Researcher: The target is a DUF2732 family protein from Yersiniaceae: MMQKLTQPVRNSHSVDSVLLALNAARLDERKNAAAFFSSRLEVIACYITKRALTGIEAAEALRLEAERIQNETREMN

The starting minibinder is: SLKQALKDLIAQVGDELTAPDVTPDIALAIGLSALKQAAAIIMNFNKEHPTELKENPELNKEVGELVLALLKLIIKLTFQKIEEREEAEANS

Folding the sequences together gives this model.
Amino acid sequence: MMQKLTQPVRNSHSVDSVLLALNAARLDERKNAAAFFSSRLEVIACYITKRALTGIEAAEALRLEAERIQNETREMN
Amino acid sequence: SLKQALKDLIAQVGDELTAPDVTPDIALAIGLSALKQAAAIIMNFNKEHPTELKENPELNKEVGELVLALLKLIIKLTFQKIEEREEAEANS
């Protein structure tokens, strides 16, 4: 009984596979709302920085991205 | 002032996102509202003072930096709410 639970090949690869699956499931749950939102914000922050957008340009980028996020999160609900 | 309005928004958003009853879904709603408010603050200022940002490049740059600061704050605190939820589930 106890040897069945401790078989080396399954234990070693099973632990690595579980950690990968938990990380993937964690990324999926973040996609539910906040992770998707935060990922989009990282992209827009990079865009503003790389293009050296000024206050007006940054404001328009925020407005457009907020509208896109609003529409996309409505589809997830 | 424009800078102060944006700093006040950042402080308010920080307070809202650190509240103990905020779930990740509520954090998204707070963050999304904050993006819309920041854009509105800047666009309304430009509508009322149409040349001031163009004629003051230091102010215009600082406004862009405040936008980035708001984005970084929302990203950080939203991930903290996700992590708090995951830790609570793991420990229960």

Modeller: All structures and binding changes here are predicted and scored by computer, not measured in a laboratory.

Researcher: What does N60T, in the binder's fourth helix, do?

Modeller: It is far inferior to the starting design by the score. Binder Asn60 rests against target Thr54 and hydrogen bonds to it and to the backbone of Gly55. Threonine is shorter and branches close to the backbone, so it may be unable to reproduce that arrangement, but the variant cannot be placed reliably enough to tell. The starting design remains the template for the next mutation.

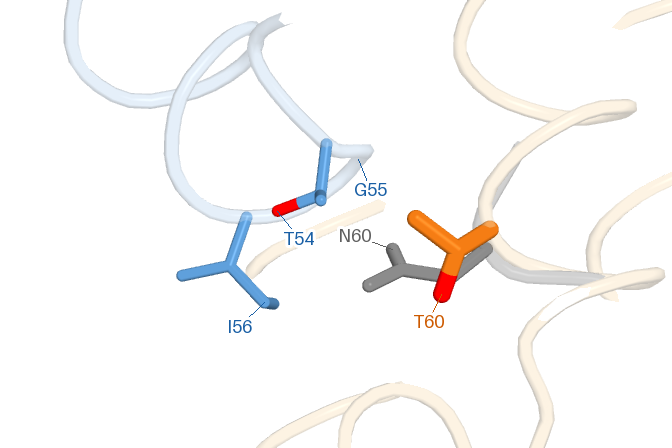
N60T laid onto the earlier design's pose, with the old side chain gray, the new one orange, and target Thr54, Gly55 and Ile56 blue. In every panel, a dashed line is a polar contact in that particular model; the text goes by what most predictions agree on, which may be fewer bonds.

Researcher: And I74Y, further along that helix?

Modeller: This variant is expected to be a much weaker binder, and it is set aside. Binder Ile74 sits against the hydrophobic target residues Phe37 and Leu41. With tyrosine there is no dependable model of the complex. A plausible reading is that its large ring and polar hydroxyl fit poorly in that space.

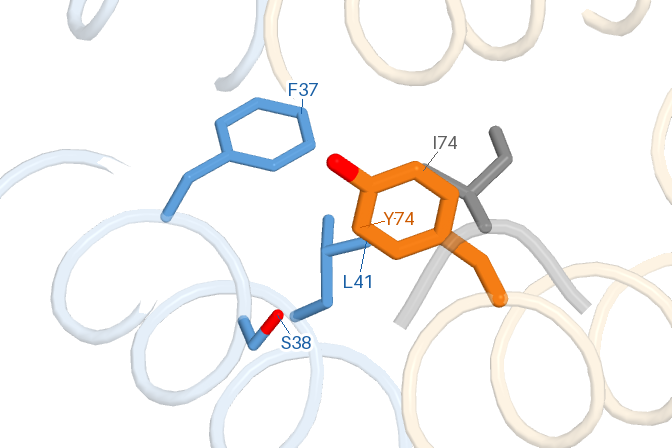
I74Y with target Phe37, Ser38 and Leu41.

Researcher: How does L28V, in the second helix, fare?

Modeller: The predicted effect is positive, and this variant becomes the template. Binder Leu28 touches target Ala33, Ala34 and Phe37, whereas valine keeps only Ala34 and Phe37. Binder Leu35 also loses contact with target Phe37 and Leu41. A compact hydrophobic side chain may settle more easily here, but the contacts themselves do not explain the gain.

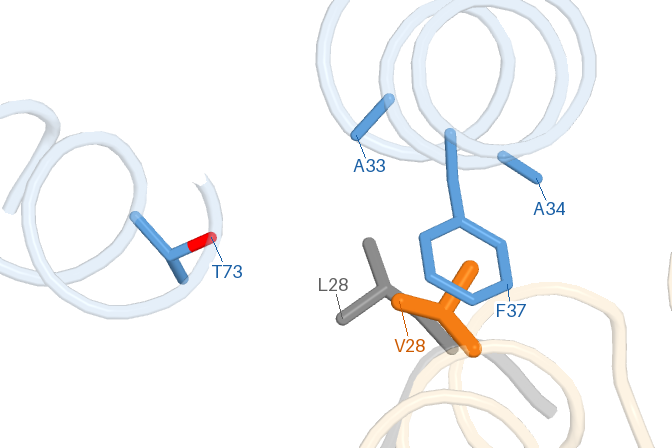
L28V with target Ala33, Ala34, Phe37 and Thr73.

Researcher: What about G64K, in the fourth helix?

Modeller: By the score it is about level with the template, which stays. Binder Gly64 only grazes the target's Leu53, Thr54 and Gly55. Lysine reaches target Ile48, but binder Asn60 loses its backbone-to-backbone hydrogen bond with Gly55, and binder Val67 leaves target Ala58. The gain and losses may offset each other.

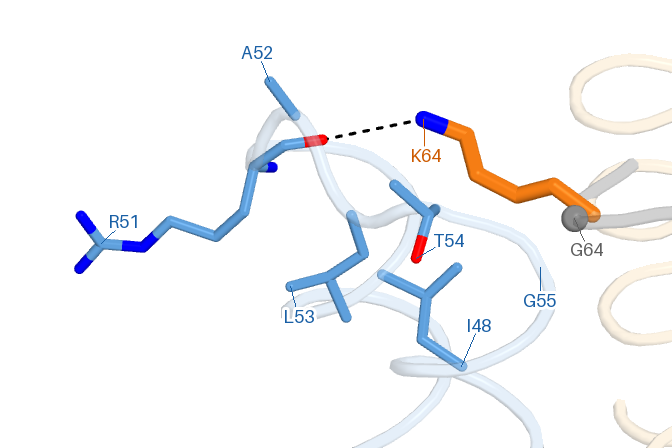
G64K with target Ile48, Arg51, Ala52, Leu53, Thr54 and Gly55.

Researcher: Back at binder position 28, what does V28E do?

Modeller: It is inferior by the score, so valine stays. Glutamate still lies against target Ala34 and Phe37, but a charge beside these nonpolar residues is probably costly. Elsewhere, binder Leu35 regains target Leu41, while binder Leu32 loses target Phe37 and Gln70, and binder Ile42 loses target Ile56.

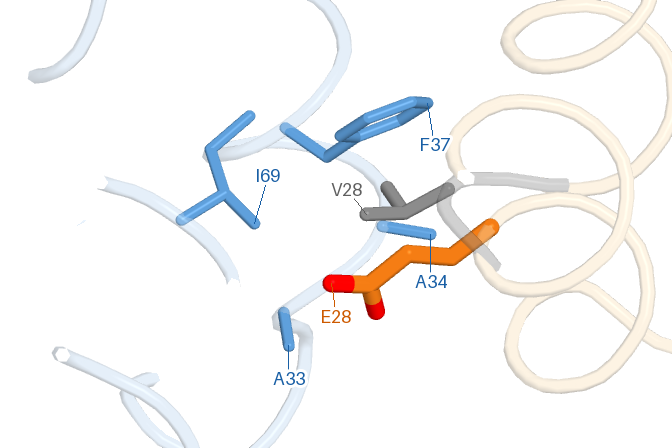
V28E with target Ala33, Ala34, Phe37 and Ile69.

Researcher: How does K36N, also in the second helix, compare?

Modeller: The predicted effect is neutral, and the template keeps lysine. Binder Lys36 hydrogen bonds to target Gln70, while the shorter asparagine hardly reaches Arg63, Ala66 or Gln70. Binder Glu89 also comes near the similarly charged target Asp28. The hydrogen bond seems dispensable, as can happen when water offers both partners an alternative.

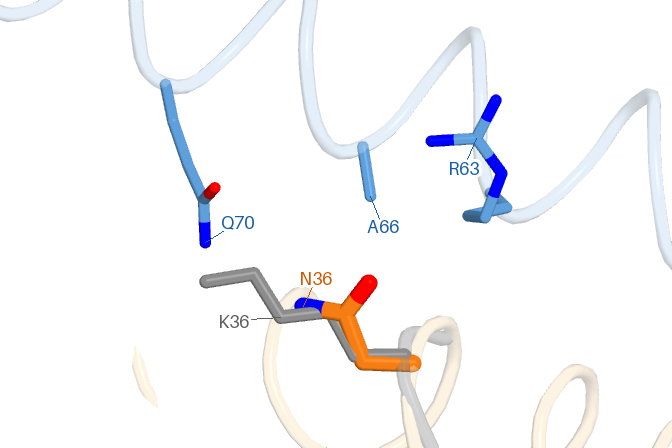
K36N with target Arg63, Ala66 and Gln70.

Researcher: And L32Y, one helical turn earlier?

Modeller: The predicted effect is strongly negative, so leucine stays. Binder Leu32 spans target Phe37, Ala66, Ile69 and Gln70, and tyrosine holds only Ala66 and Ile69. Binder Leu35 trades target Ala66 for Leu41, and binder Lys36 loses its hydrogen bond to Gln70. The rigid ring probably cannot fill this space as leucine does without disturbing its neighbours.

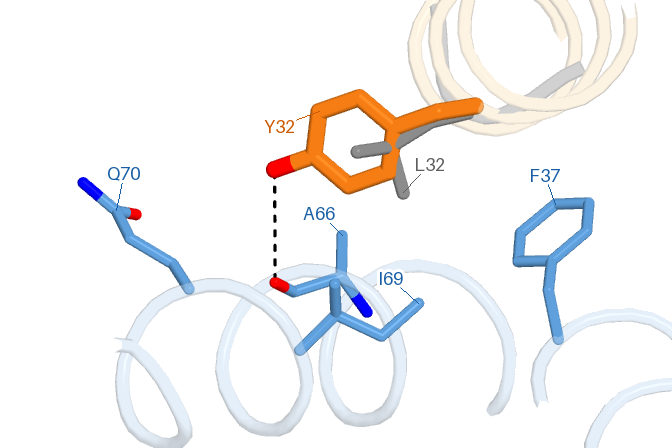
L32Y with target Phe37, Ala66, Ile69 and Gln70.

Researcher: What happens with F79R, in the fourth helix?

Modeller: This variant is expected to be a stronger binder, and it becomes the template. Binder Phe79 makes only glancing contact with target Ser38. Arginine lies against that serine, hydrogen bonds to it and forms a salt bridge with target Glu42. A polar side chain appears to suit this polar patch, although this comparison cannot separate the value of the new bonds from that of removing the ring.

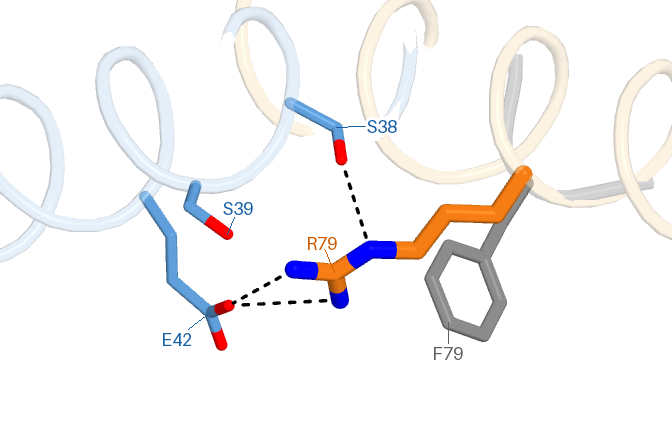
F79R with target Ser38, Ser39 and Glu42.

Researcher: What does N60M do on this template?

Modeller: By the score it is far inferior, and asparagine stays. Methionine preserves the packing against target Thr54 and the backbone-to-backbone hydrogen bond with Gly55. It lacks asparagine's amide, however, and the other hydrogen bonds to Thr54 and Gly55 disappear. Together with N60T, this suggests that the site needs a polar group with the appropriate reach and geometry.

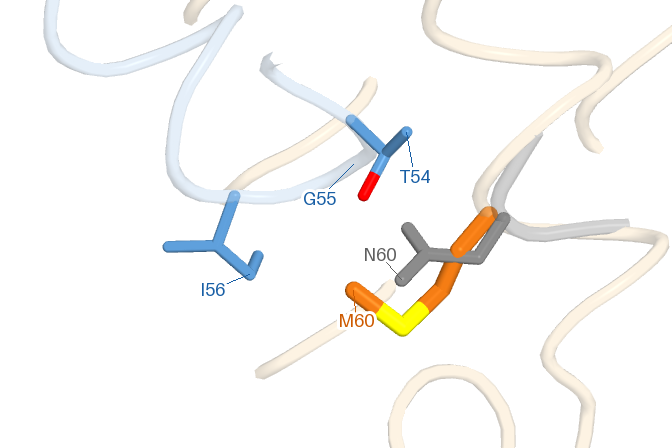
N60M with target Thr54, Gly55 and Ile56.

Researcher: And R85K, towards the end of the fourth helix?

Modeller: Predicted binding is essentially unchanged, and the mutation is not carried forward. Binder Arg85 only brushes target Arg30 and Lys31, and lysine has no consistent contact with the target. Exchanging one positive side chain for another probably matters little at this fringe of the interface.

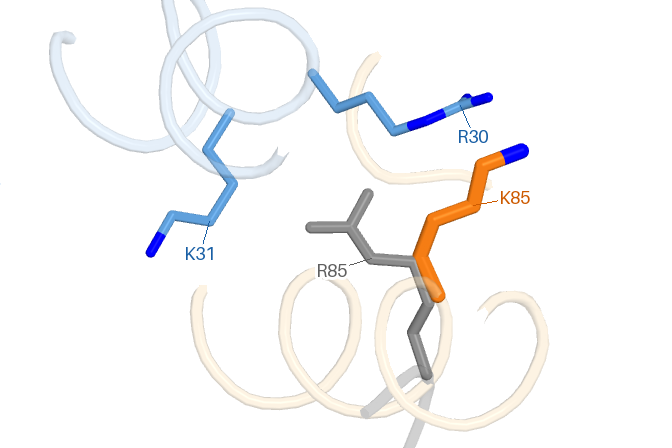
R85K with target Arg30 and Lys31.

Researcher: How about A39L, in the second helix?

Modeller: A weaker binder is expected, so alanine stays. Both side chains touch target Ala59 and Arg63. With leucine, binder Leu35 and Lys36 lose target Ala66, and binder Met43 loses target Ala59, although binder Asn60 gains a hydrogen bond to the backbone of target Ile56. The extra bulk seems to prop apart helices that alanine allows to sit close.

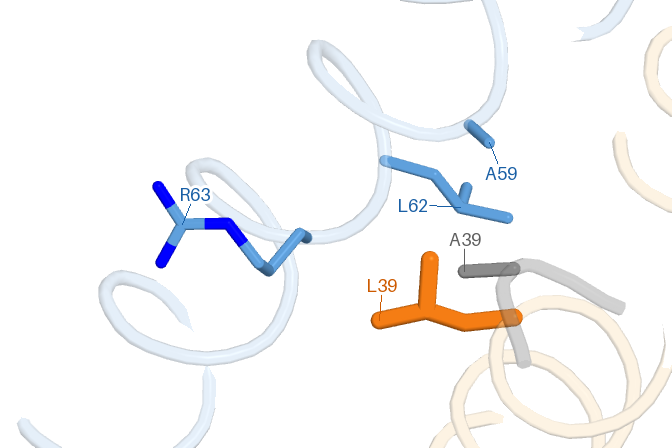
A39L with target Ala59, Leu62 and Arg63.

Researcher: What is the result for T78L, in the fourth helix?

Modeller: It roughly ties with the template by the score, and threonine stays. Binder Thr78 scarcely meets target Ala34 and Phe37, while leucine rests against both and against Ser38. In exchange, binder Ile74, Arg79 and Ile82 lose their packing with target Phe37, Ser38 and Ala35, respectively. The larger residue appears to redistribute contact with little net benefit.

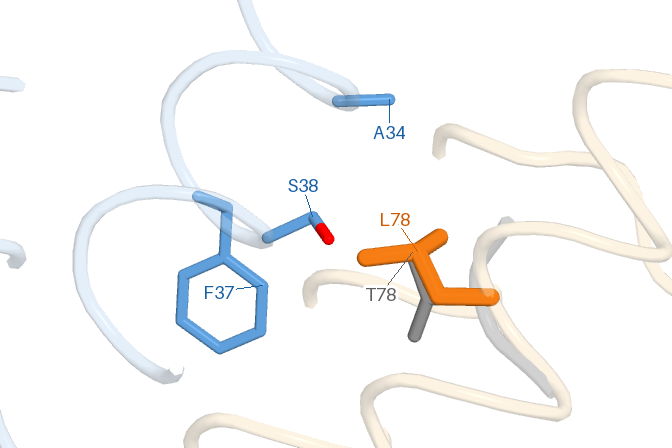
T78L with target Ala34, Phe37 and Ser38.

Researcher: Returning to binder position 64, what about G64V?

Modeller: It is superior by the score and becomes the template. Where glycine only skims the target loop, valine packs against Thr54, though binder Val67 loses target Ala58. Valine may fill a small gap beside the loop. The longer lysine reaches target Ile48 instead and brings no gain, so the shape of the added side chain seems to matter.

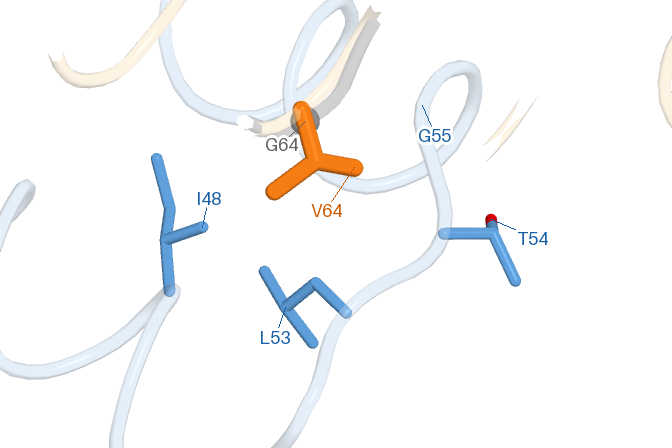
G64V with target Ile48, Leu53, Thr54 and Gly55.

Researcher: How does I42V, in the second helix, fare?

Modeller: The predicted effect is negligible, and isoleucine stays. Binder Ile42 touches target Ala59, and valine does the same despite being a carbon smaller. That extra carbon apparently contributes little.

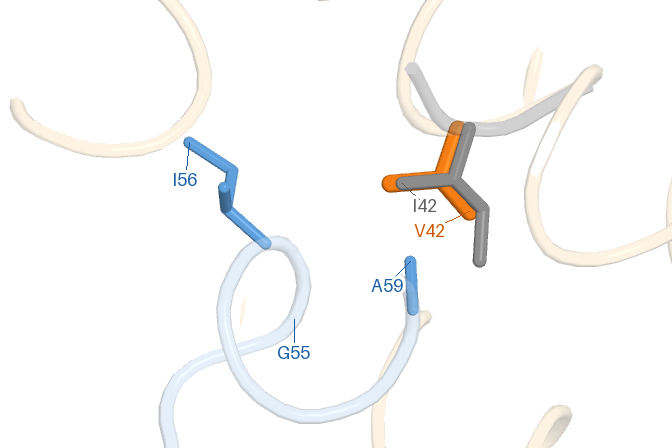
I42V with target Gly55, Ile56 and Ala59.

Researcher: And L35F, in the same helix?

Modeller: The predicted effect is negative, so the template keeps leucine. Binder Leu35 lies against target Leu62 and Ala66. Phenylalanine retains both and adds Leu41 and Glu65, so lost contact does not account for the result. The ring may crowd the space between the target's helices, or sit poorly beside the charged Glu65. Touching more residues need not mean a better fit.

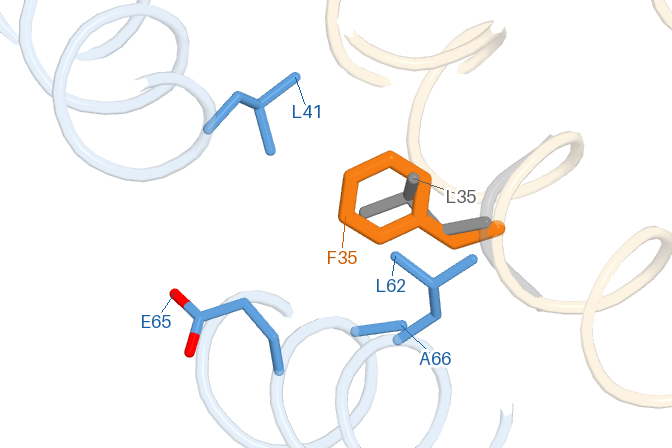
L35F with target Leu41, Leu62, Glu65 and Ala66.

Researcher: What does G31S do, one turn earlier?

Modeller: This variant is expected to bind about as well as the template, which is retained. Binder Gly31 has only marginal contact with target Phe37, and serine packs against that residue. There seems to be room for a small side chain, but little reward for this polar one.

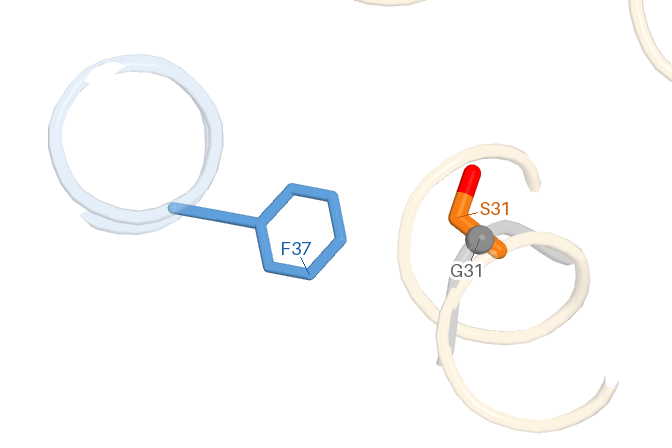
G31S with target Phe37.

Researcher: Back at binder position 42, how does I42L compare?

Modeller: The score hardly moves, and isoleucine stays. Leucine touches target Ala59 just as isoleucine and valine do. The position appears to accept aliphatic side chains with little regard to where they branch.

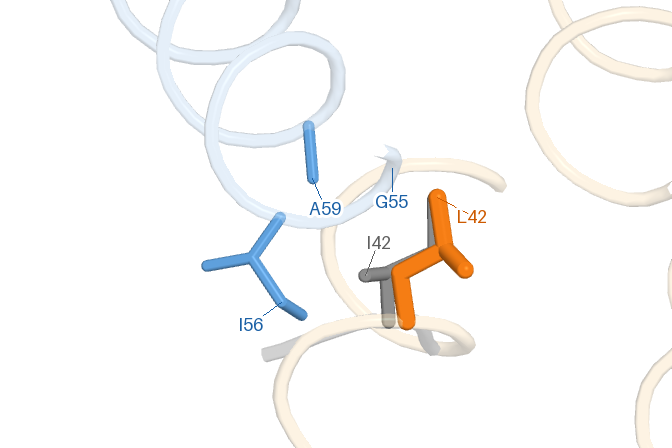
I42L with target Gly55, Ile56 and Ala59.

Researcher: What about R79S, in the fourth helix?

Modeller: Its predicted effect is neutral, and the template keeps arginine. Serine gives up the salt bridge with target Glu42 and the hydrogen bond to Ser38, which it now hardly touches. Those bonds are therefore unlikely to be the main reason for the gain from F79R. Removing phenylalanine from a polar patch is an explanation that fits both results.

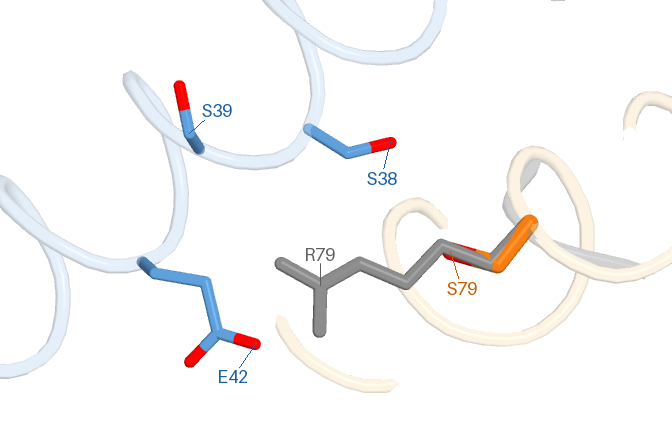
R79S with target Ser38, Ser39 and Glu42.

Researcher: And R79K?

Modeller: It is on a par with the template by the score, so arginine remains. Lysine keeps the packing against target Ser38 and the salt bridge with Glu42, but drops the hydrogen bond to Ser38. Elsewhere, binder Asp25 gains a salt bridge with target Arg30. This again suggests that several polar residues serve similarly at binder position 79.

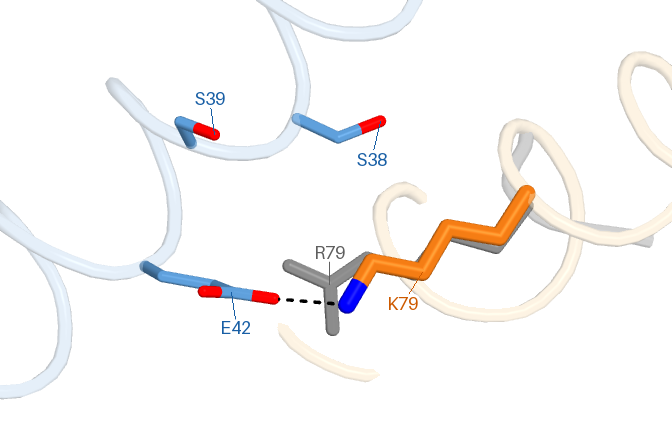
R79K with target Ser38, Ser39 and Glu42.

Researcher: Which design is best overall?

Modeller: The template carrying L28V, G64V and F79R. It is far superior to the starting design by the score, and its interface is predicted with confidence. Its sequence is: SLKQALKDLIAQVGDELTAPDVTPDIAVAIGLSALKQAAAIIMNFNKEHPTELKENPELNKEVVELVLALLKLIIKLTRQKIEEREEAEANS

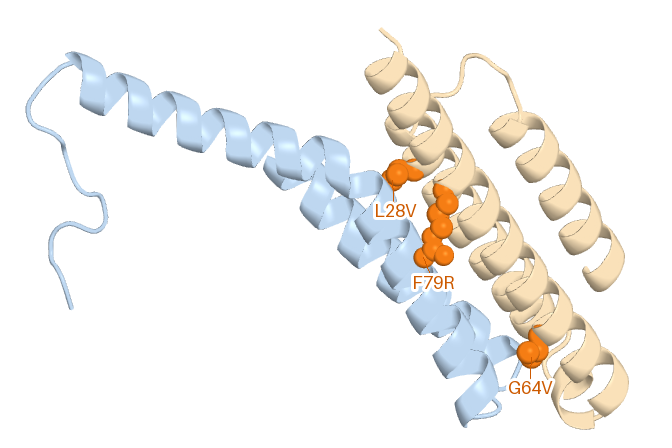
The whole final complex, with the target pale blue, the binder pale orange, and the side chains changed by L28V, G64V and F79R as orange spheres.

Researcher: What does this target want from a binder?

Modeller: The predictions favor a closely fitted, mostly aliphatic face formed by the binder's second and fourth helices. Binder Leu32, Leu35 and Ile74 cover the target's hydrophobic surface around Phe37, Leu41, Leu62, Ala66 and Ile69. Binder Met43, Val67, Leu68, Leu71, Ile75 and Ile82 extend the packing, though no variant tests them. At the target's Thr54 and Gly55, the preference is for a hydrogen-bonding asparagine at binder position 60, with valine nearby at 64.

Elsewhere on the binder, the predictions favor a compact valine at 28, a small alanine at 39 and a polar residue at 79, where a salt bridge appears optional. Positions 31, 36, 42, 78 and 85 tolerate the replacements tried. The changes to avoid, by these predictions, are aromatic rings at 32, 35, 74 and 79, a negative charge at 28, extra bulk at 39, and loss of the amide at 60.